# Designing a nanobody against a Psychromonas FeoC domain protein

The target is a transcriptional regulator HTH-type FeoC domain-containing protein from Psychromonas.

Target sequence: MILKSIYEYLQQAGRVEESALLKHFHLRQAGLDALIAPLMRSGKVQKSVHQRGEQLPPIIYYSTTDKQQIPALTIV

Starting nanobody, numbered sequentially along the chain: QVQLQESGGGLVQAGGSLRLSCAASGTISSLIYMGWYRQAPGKERELVAGIFSNGGTNYADSVKSRFTISRDNAKNTVYLQMNSLKPEDTAVYYCAADSEYDPDDDYWGQGTQVTVSS

The predicted pose of the binder on its target:
């Protein structure tokens, strides 16, 4: 149910910033990490990291694995 | 396979309290998240509260501060303490669980009716 809900949300929304997932699902970081892990392990979801330079923290995005990768992002 | 059995629903007056229970059995070691969803007539099923295997919790904004989810690991049972109940809380409440190893497999109880009268 929550795992499927996250997958379906990503399917509908496309690439979604990590902070948006936390807010939408009322999650703390540790909770999202626990839910994302099985989705990534099963090959359903991928993580992308957008580096914004040395002084800024990277932006983390999630998408379903059937989305086209964006070359400026690092898949982890 | 996992079976979920809800109990504790019923009729209560506004301002009252109920405690729902959900007992889990079967291959429960794979569960990473258990929680409560509710569905009122004519509405979609919505999250109420959930608890992770590590003890973390999340709540819908509409129930935060009034409802408390907890877990008794020795009994493999999750509880939803519902306080300050409002007529808007009237719904069928479903226990649900997610497995770590198969994101496509989720488990649902049969549901328990909660009715809050004015």
């Amino acid at each position: 149910m929550i795992l499927k809900s996250i997958y379906e949300y990503l399917q509908q929304a496309g690439r979604v910033e990590e902070s948006a997932l936390l807010k939408h699902f009322h999650l703390r970081q540790a909770g999202l990490d626990a839910l994302i892990a099985p989705l990534m392990r099963s090959g359903k979801v991928q993580k992308s990291v957008h580096q914004r330079g040395e002084q800024l923290p990277p932006i983390i995005y999630y998408s379903t694995t059937d989305k086209q990768q964006i070359p400026a992002l690092t898949i982890v | 396979q996992v079976q979920l059995q809800e109990s504790g629903g019923g009729l209560v007056q506004a301002g009252g309290s109920l405690r729902l229970s959900c007992a889990a059995s079967g291959t429960i070691s794979s569960l990473i998240y258990m929680g409560w969803y509710r569905q009122a007539p004519g509405k979609e099923r919505e999250l109420v509260a959930g608890i992770f295997s590590n003890g973390g919790t999340n709540y819908a904004d509409s129930v935060k501060s009034r409802f408390t989810i907890s877990r008794d690991n020795a009994k493999n049972t999750v509880y939803l303490q519902m306080n300050s109940l409002k007529p808007e809380d009237t719904a069928v409440y479903y226990c649900a669980a997610d497995s770590e190893y198969d994101p496509d497999d989720d488990y649902w109880g049969q549901g328990t009716q909660v009715t809050v009268s004015s």

All structures and binding outcomes here are computed predictions, and none has been measured.

## Design 1: D98V

The binder's D98, in CDR3, hydrogen-bonds to the backbone of target M1, I2 and L3 and rests against M1 and L3. Swapping it for valine brings a large loss in predicted affinity, so the starting sequence remains the incumbent, our best design so far.

The variant has no reliable modelled position on the target. Aspartate is well suited to capping the exposed backbone NH groups where a helix begins, as one does here, and valine's side chain cannot accept those bonds.

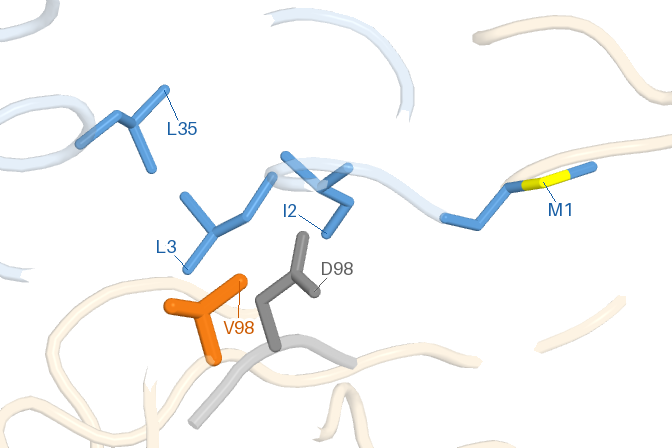
D98V beside target M1, I2, L3 and L35, with the old side chain in gray, the new one in orange and target residues in blue. Here and below, any dashes link polar atoms that lie close in one sampled model; the text counts only contacts that most of the models share.

## Design 2: S99M and E100Y

In the binder's CDR3, S99 grazes target L3 and E100 forms a salt bridge with target R41. Next to the incumbent, the S99M and E100Y variant is predicted to bind worse, and it is dropped.

Its placement is uncertain. Tyrosine lacks the charge that pairs with R41, a plausible cost, though the methionine could also be responsible.

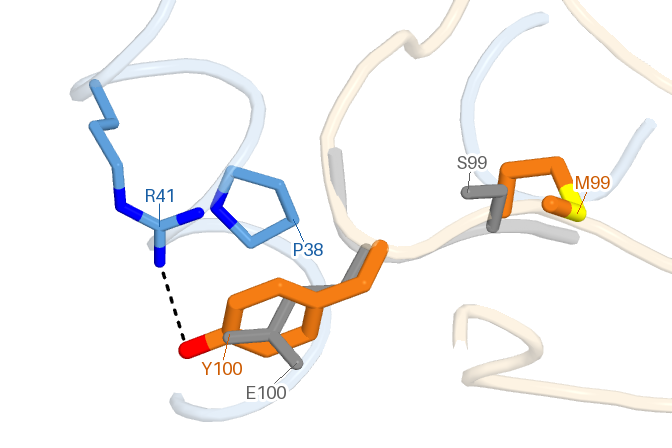
E100Y and S99M with target P38 and R41.

## Design 3: Y33F and P103I

The binder's Y33, in CDR1, lies against target M1 and I2, while P103, in CDR3, touches target S42. Here Y33F and P103I raise predicted binding greatly, and this design becomes the incumbent.

F33 keeps the tyrosine's partners, while I103 reaches target L3, K4, Y7 and K44. Elsewhere, binder I32 gains target L35, F52 trades L27 for A34, and N54 bonds to the backbone of A30. Binder N58 loses its backbone bond to target F25, and D104 its salt bridge to K44.

Isoleucine's broader nonpolar contact is an appealing explanation, but shedding the tyrosine hydroxyl in greasy surroundings may help too. Neither swap is tested alone.

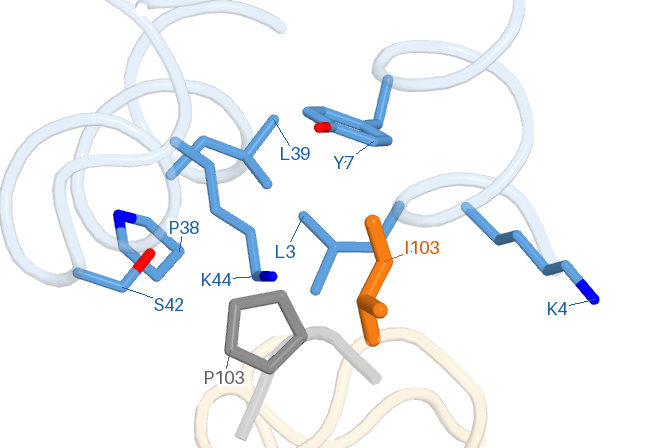
P103I among target L3, K4, Y7, P38, L39, S42 and K44.

## Design 4: F33T and A96I

The binder's F33 covers target M1 and I2, and A96, at the base of CDR3, also meets M1. With F33T and A96I, the modelled complex seems much more loosely bound, and both swaps are discarded.

No dependable arrangement emerges. Threonine may cover too little of the nonpolar patch, isoleucine may crowd M1, or both.

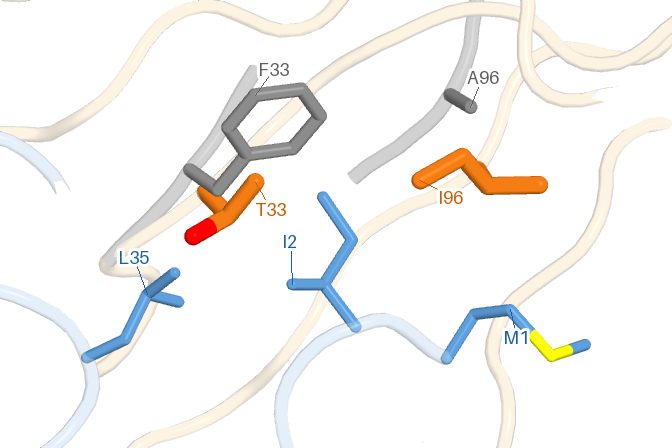
F33T and A96I around target M1, I2 and L35.

## Design 5: D98E

This swap lengthens the binder side chain that hydrogen-bonds to the backbone of target M1, I2 and L3. Predicted binding after D98E is reduced, so aspartate stays.

E98 touches the same residues and still bonds to I2 and L3, but the bond to M1 is gone. Keeping the charge appears insufficient: the extra methylene probably puts the carboxylate out of register.

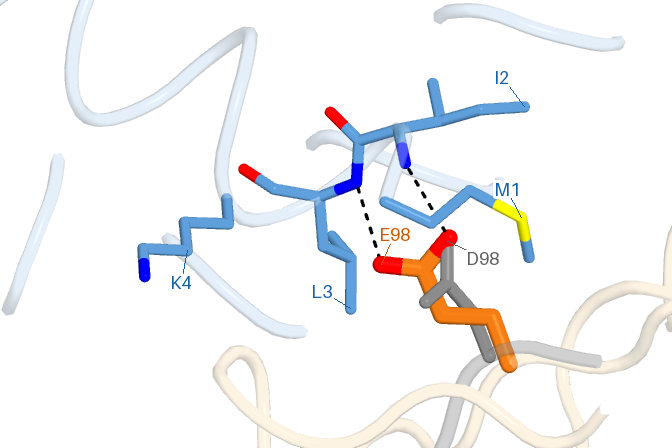
D98E beside target M1, I2, L3 and K4.

## Design 6: I32V

The binder's I32, in CDR1, contacts target L3 and L35. Trimming it to valine yields a gain in predicted affinity, and the variant is our new incumbent.

V32 leaves both leucines and sits against target A34. The smaller side chain may let CDR1 settle more comfortably against that helix, although the contacts alone do not establish why this helps.

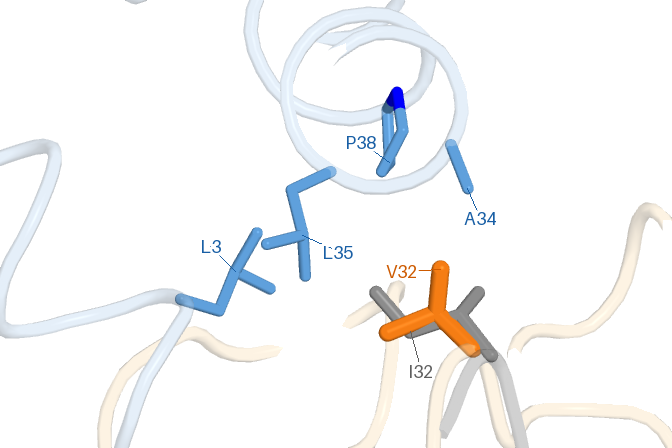
I32V with target L3, A34, L35 and P38.

## Design 7: N58Q and S99D

In the incumbent, CDR2 residue N58 hydrogen-bonds to the backbone of target H26 and R28 and leans on L27. Binder S99 only brushes target L3. The N58Q and S99D variant is expected to bind worse than the incumbent and is set aside.

Q58 preserves those loop contacts and also rests against R28, while D99 stays marginal. However, binder F33 loses target M1, and D104 loses the salt bridge it had formed with target K4. Another negative charge may unsettle the already acidic CDR3, though the swaps cannot be separated here.

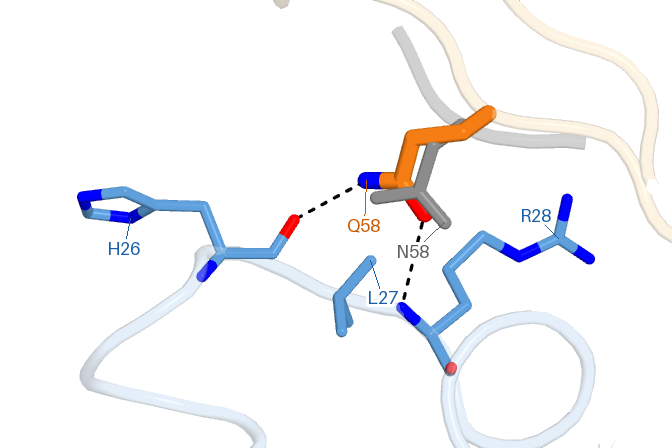
N58Q alongside target H26, L27 and R28.

## Design 8: L31F and N58Q

The binder's L31, in CDR1, has no lasting contact with the target, while N58 holds the target's H26–R28 loop. Together, L31F and N58Q keep predicted binding about steady, and the incumbent stands.

F31 also stays clear, and Q58 reproduces the asparagine's contacts. Binder V32 picks up target P38 and I103 picks up L39, with no evident benefit. Either amide seems workable at 58, which casts suspicion on S99D in design 7 without proving it responsible.

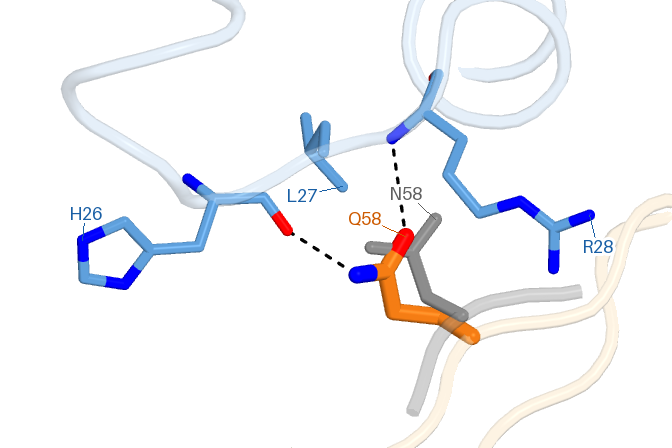
N58Q with target H26, L27 and R28.

## Design 9: D98N and E100P

The binder's D98 caps the start of the target's first helix, while E100 pairs with target R41 and touches P38. With D98N and E100P, the complex seems far more loosely bound in the prediction, so neither swap is kept.

N98 still touches M1 and L3 but hydrogen-bonds only to L3. P100 retains P38 without the salt bridge. A new bond from binder Y37 to the backbone of target I2 does not compensate. Removing either charge could hurt, as could proline's constraint on the loop.

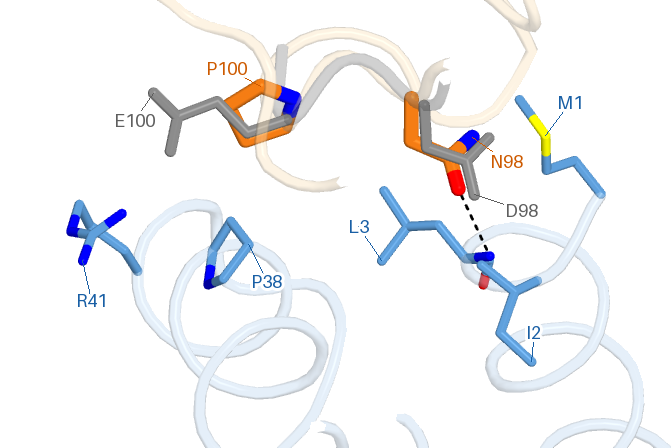
D98N and E100P with target M1, I2, L3, P38 and R41.

## Design 10: F52W and A97V

The binder's F52, in CDR2, lies across target G31, A34 and L35, and A97, in CDR3, skims M1. Modelled binding after F52W and A97V is sharply reduced, and the incumbent is retained.

W52 adds target I2 and L27, while V97 remains peripheral. Binder D98 gains I2, but V32 shifts from A34 to L3, and N58 loses L27 and its bond to R28. The larger ring may displace neighboring contacts, though valine could also disturb the base of CDR3.

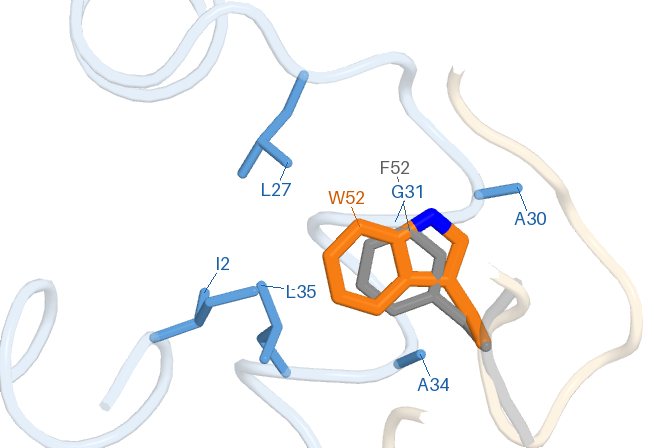
F52W among target I2, L27, A30, G31, A34 and L35.

## Design 11: F52K and D106M

Binder F52 covers the target's G31, A34 and L35 patch. D106, in CDR3, touches target M1 and hydrogen-bonds to its backbone. The F52K and D106M variant shows a large loss in predicted affinity and goes no further.

The prediction cannot place it with confidence. A charged lysine seems a poor match for that nonpolar patch, but methionine's share of the loss is unknown.

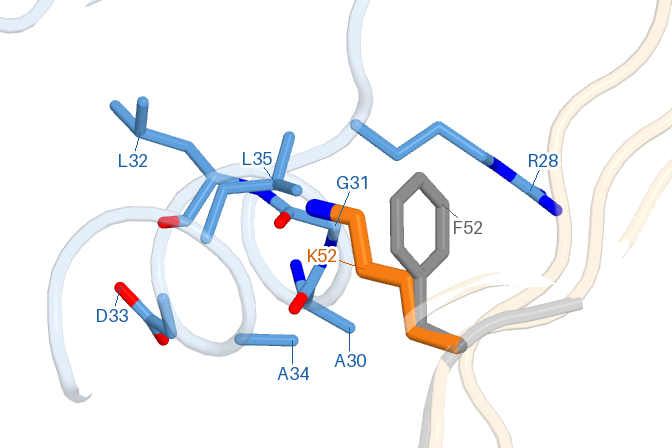
F52K, laid onto the earlier design's pose, with target R28 and A30 through L35.

## Design 12: N54L and A97W

The binder's N54, in CDR2, hydrogen-bonds to the backbone of target A30, while A97 makes only glancing contact with M1. Next to the incumbent, the N54L and A97W variant is predicted to bind much worse, and it is rejected.

There is no trustworthy bound structure to inspect. Leucine cannot replace asparagine's side-chain hydrogen bonding, and tryptophan may be too bulky at 97. Either could explain the result.

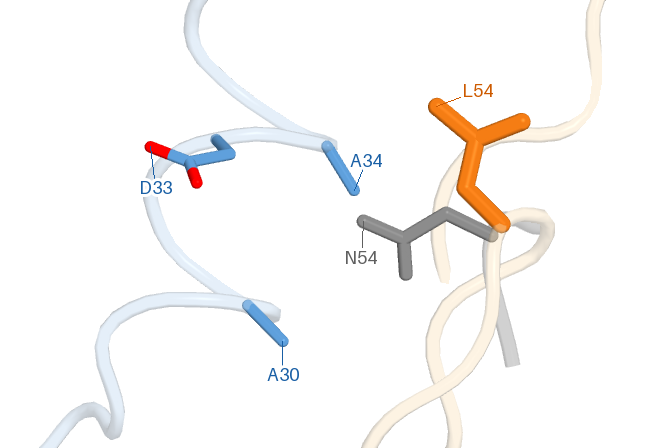
N54L, laid onto the earlier design's pose, with target A30, D33 and A34.

## Design 13: D106P

The binder's D106 rests against target M1 and bonds to its backbone. Here D106P lowers predicted binding, so the incumbent is unchanged.

P106 still touches M1 but makes no hydrogen bond, and binder V32 slips from target A34 to L3. The missing bond might matter, or proline's rigid backbone might reshape CDR3.

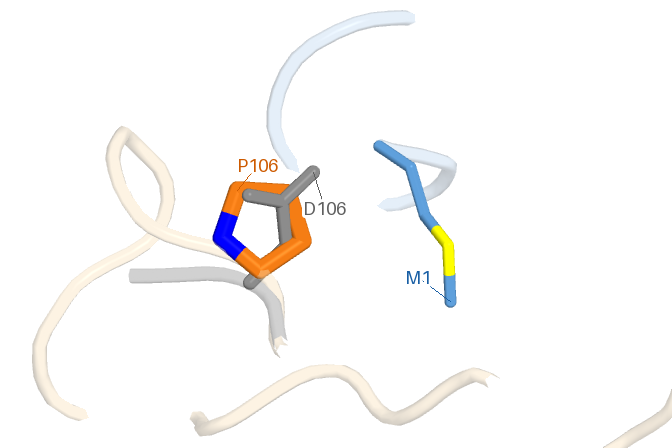
D106P beside target M1.

## Design 14: G56A

The binder's G56, in CDR2, sits just within reach of target A30. With G56A, the modelled complex seems more loosely bound, and glycine stays.

The new methyl group does contact A30, but binder V32 again trades target A34 for L3. Glycine may permit a turn shape or a close approach that alanine hinders.

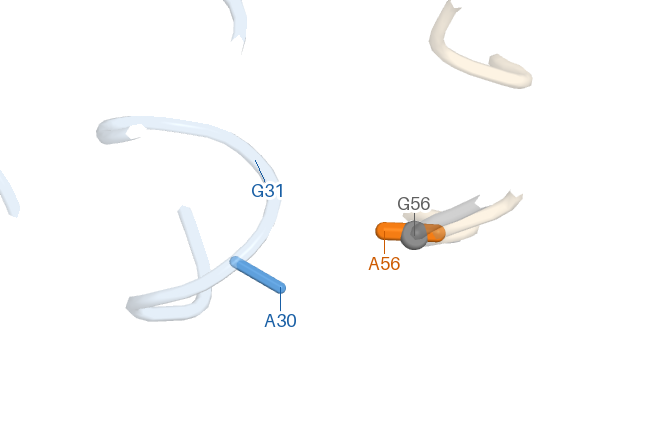
G56A next to target A30 and G31.

## Design 15: D106W

This swap puts a large aromatic ring where binder D106 touches and hydrogen-bonds to target M1. Predicted binding after D106W is essentially unchanged, so we keep the incumbent.

W106 contacts target M1 and K4 without the hydrogen bond, and binder D98 no longer nestles against L3. The wider contact may offset those losses. Since the bond appears replaceable, proline's rigidity becomes the likelier problem in design 13.

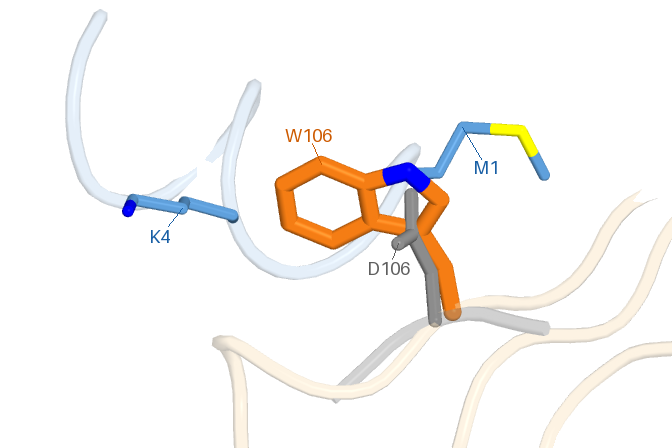
D106W with target M1 and K4.

## Design 16: F52L

The ring of binder F52 spans target G31, A34 and L35. Swapping it for leucine causes a large loss in predicted affinity, and phenylalanine is retained.

The variant finds no convincing position on the target. With no second swap involved, this suggests that being hydrophobic is not enough. A flat ring probably suits the shallow surface left by glycine and alanine.

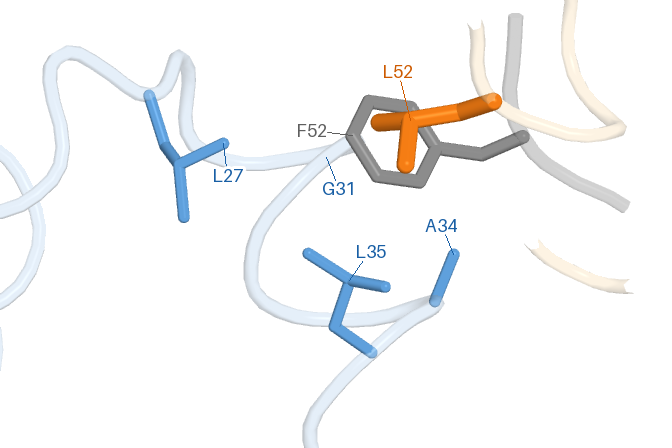
F52L near target L27, G31, A34 and L35.

## Design 17: F33Y and M34E

In the binder's CDR1, F33 lies against target M1 and I2, while M34 has no consistent target contact. The F33Y and M34E variant is expected to bind far worse than the incumbent and is not carried forward.

Y33 keeps the same partners, and E34 stays off the target. Binder V32 moves from target A34 to L3, and I103 gains L39, while N58 loses L27 and its bond to H26. This methionine usually points into a nanobody's core, so a buried charge may distort the loops. The restored hydroxyl could also contribute.

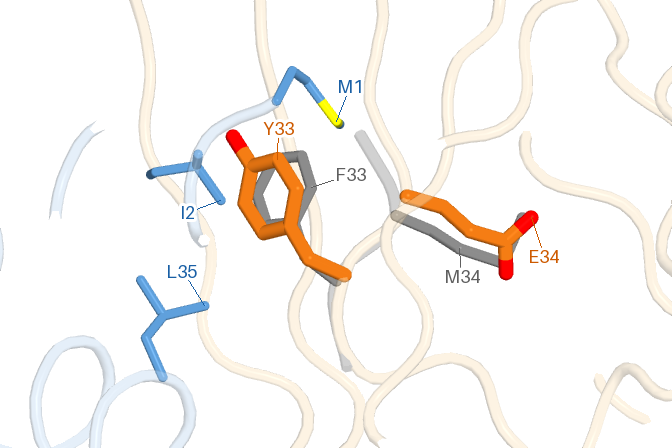
F33Y and M34E with target M1, I2 and L35.

## The final design

The overall best is design 6, which carries I32V, Y33F and P103I. It is predicted to bind far better than the starting nanobody, with moderate confidence in the modelled interface.

Final sequence: QVQLQESGGGLVQAGGSLRLSCAASGTISSLVFMGWYRQAPGKERELVAGIFSNGGTNYADSVKSRFTISRDNAKNTVYLQMNSLKPEDTAVYYCAADSEYDIDDDYWGQGTQVTVSS

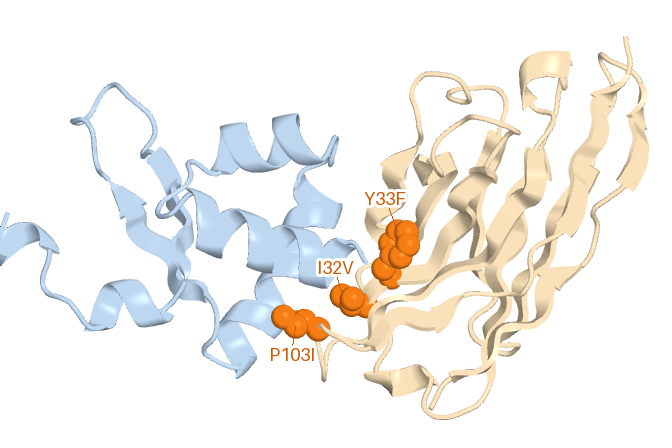
The whole final complex, with the target in pale blue, the binder in pale orange and the side chains that differ from the start as orange spheres.

## What this target wants from a binder

The predictions favor a short, acidic side chain against the backbone of target M1, I2 and L3. Binder D98 fills that role better than glutamate or valine. Around it, F33, Y37, A96, D106 and W108 enclose target M1. Position 106 accepts tryptophan as well as aspartate, but proline is disfavored.

Along the target's A30–R41 helix, they favor phenylalanine at binder 52, a small valine at 32 and glycine at 56. Isoleucine at 103, which arrived together with F33, supplies nonpolar contact with target L3, K4, Y7 and K44.

Polar contacts complete the modelled interface: binder N54 with the backbone of target A30, an amide at 58 with the H26–R28 loop, E100 with R41, and D104 with K4. These look worth preserving, though none is tested in isolation.

The predictions argue against changing D98 or F52 and, less certainly because those swaps came in pairs, against bulk at 96 and 97 or charge at 34 and 99. They also discourage adding contacts at the expense of the existing fit: every later variant in which binder V32 moves from target A34 to L3 has weaker predicted binding.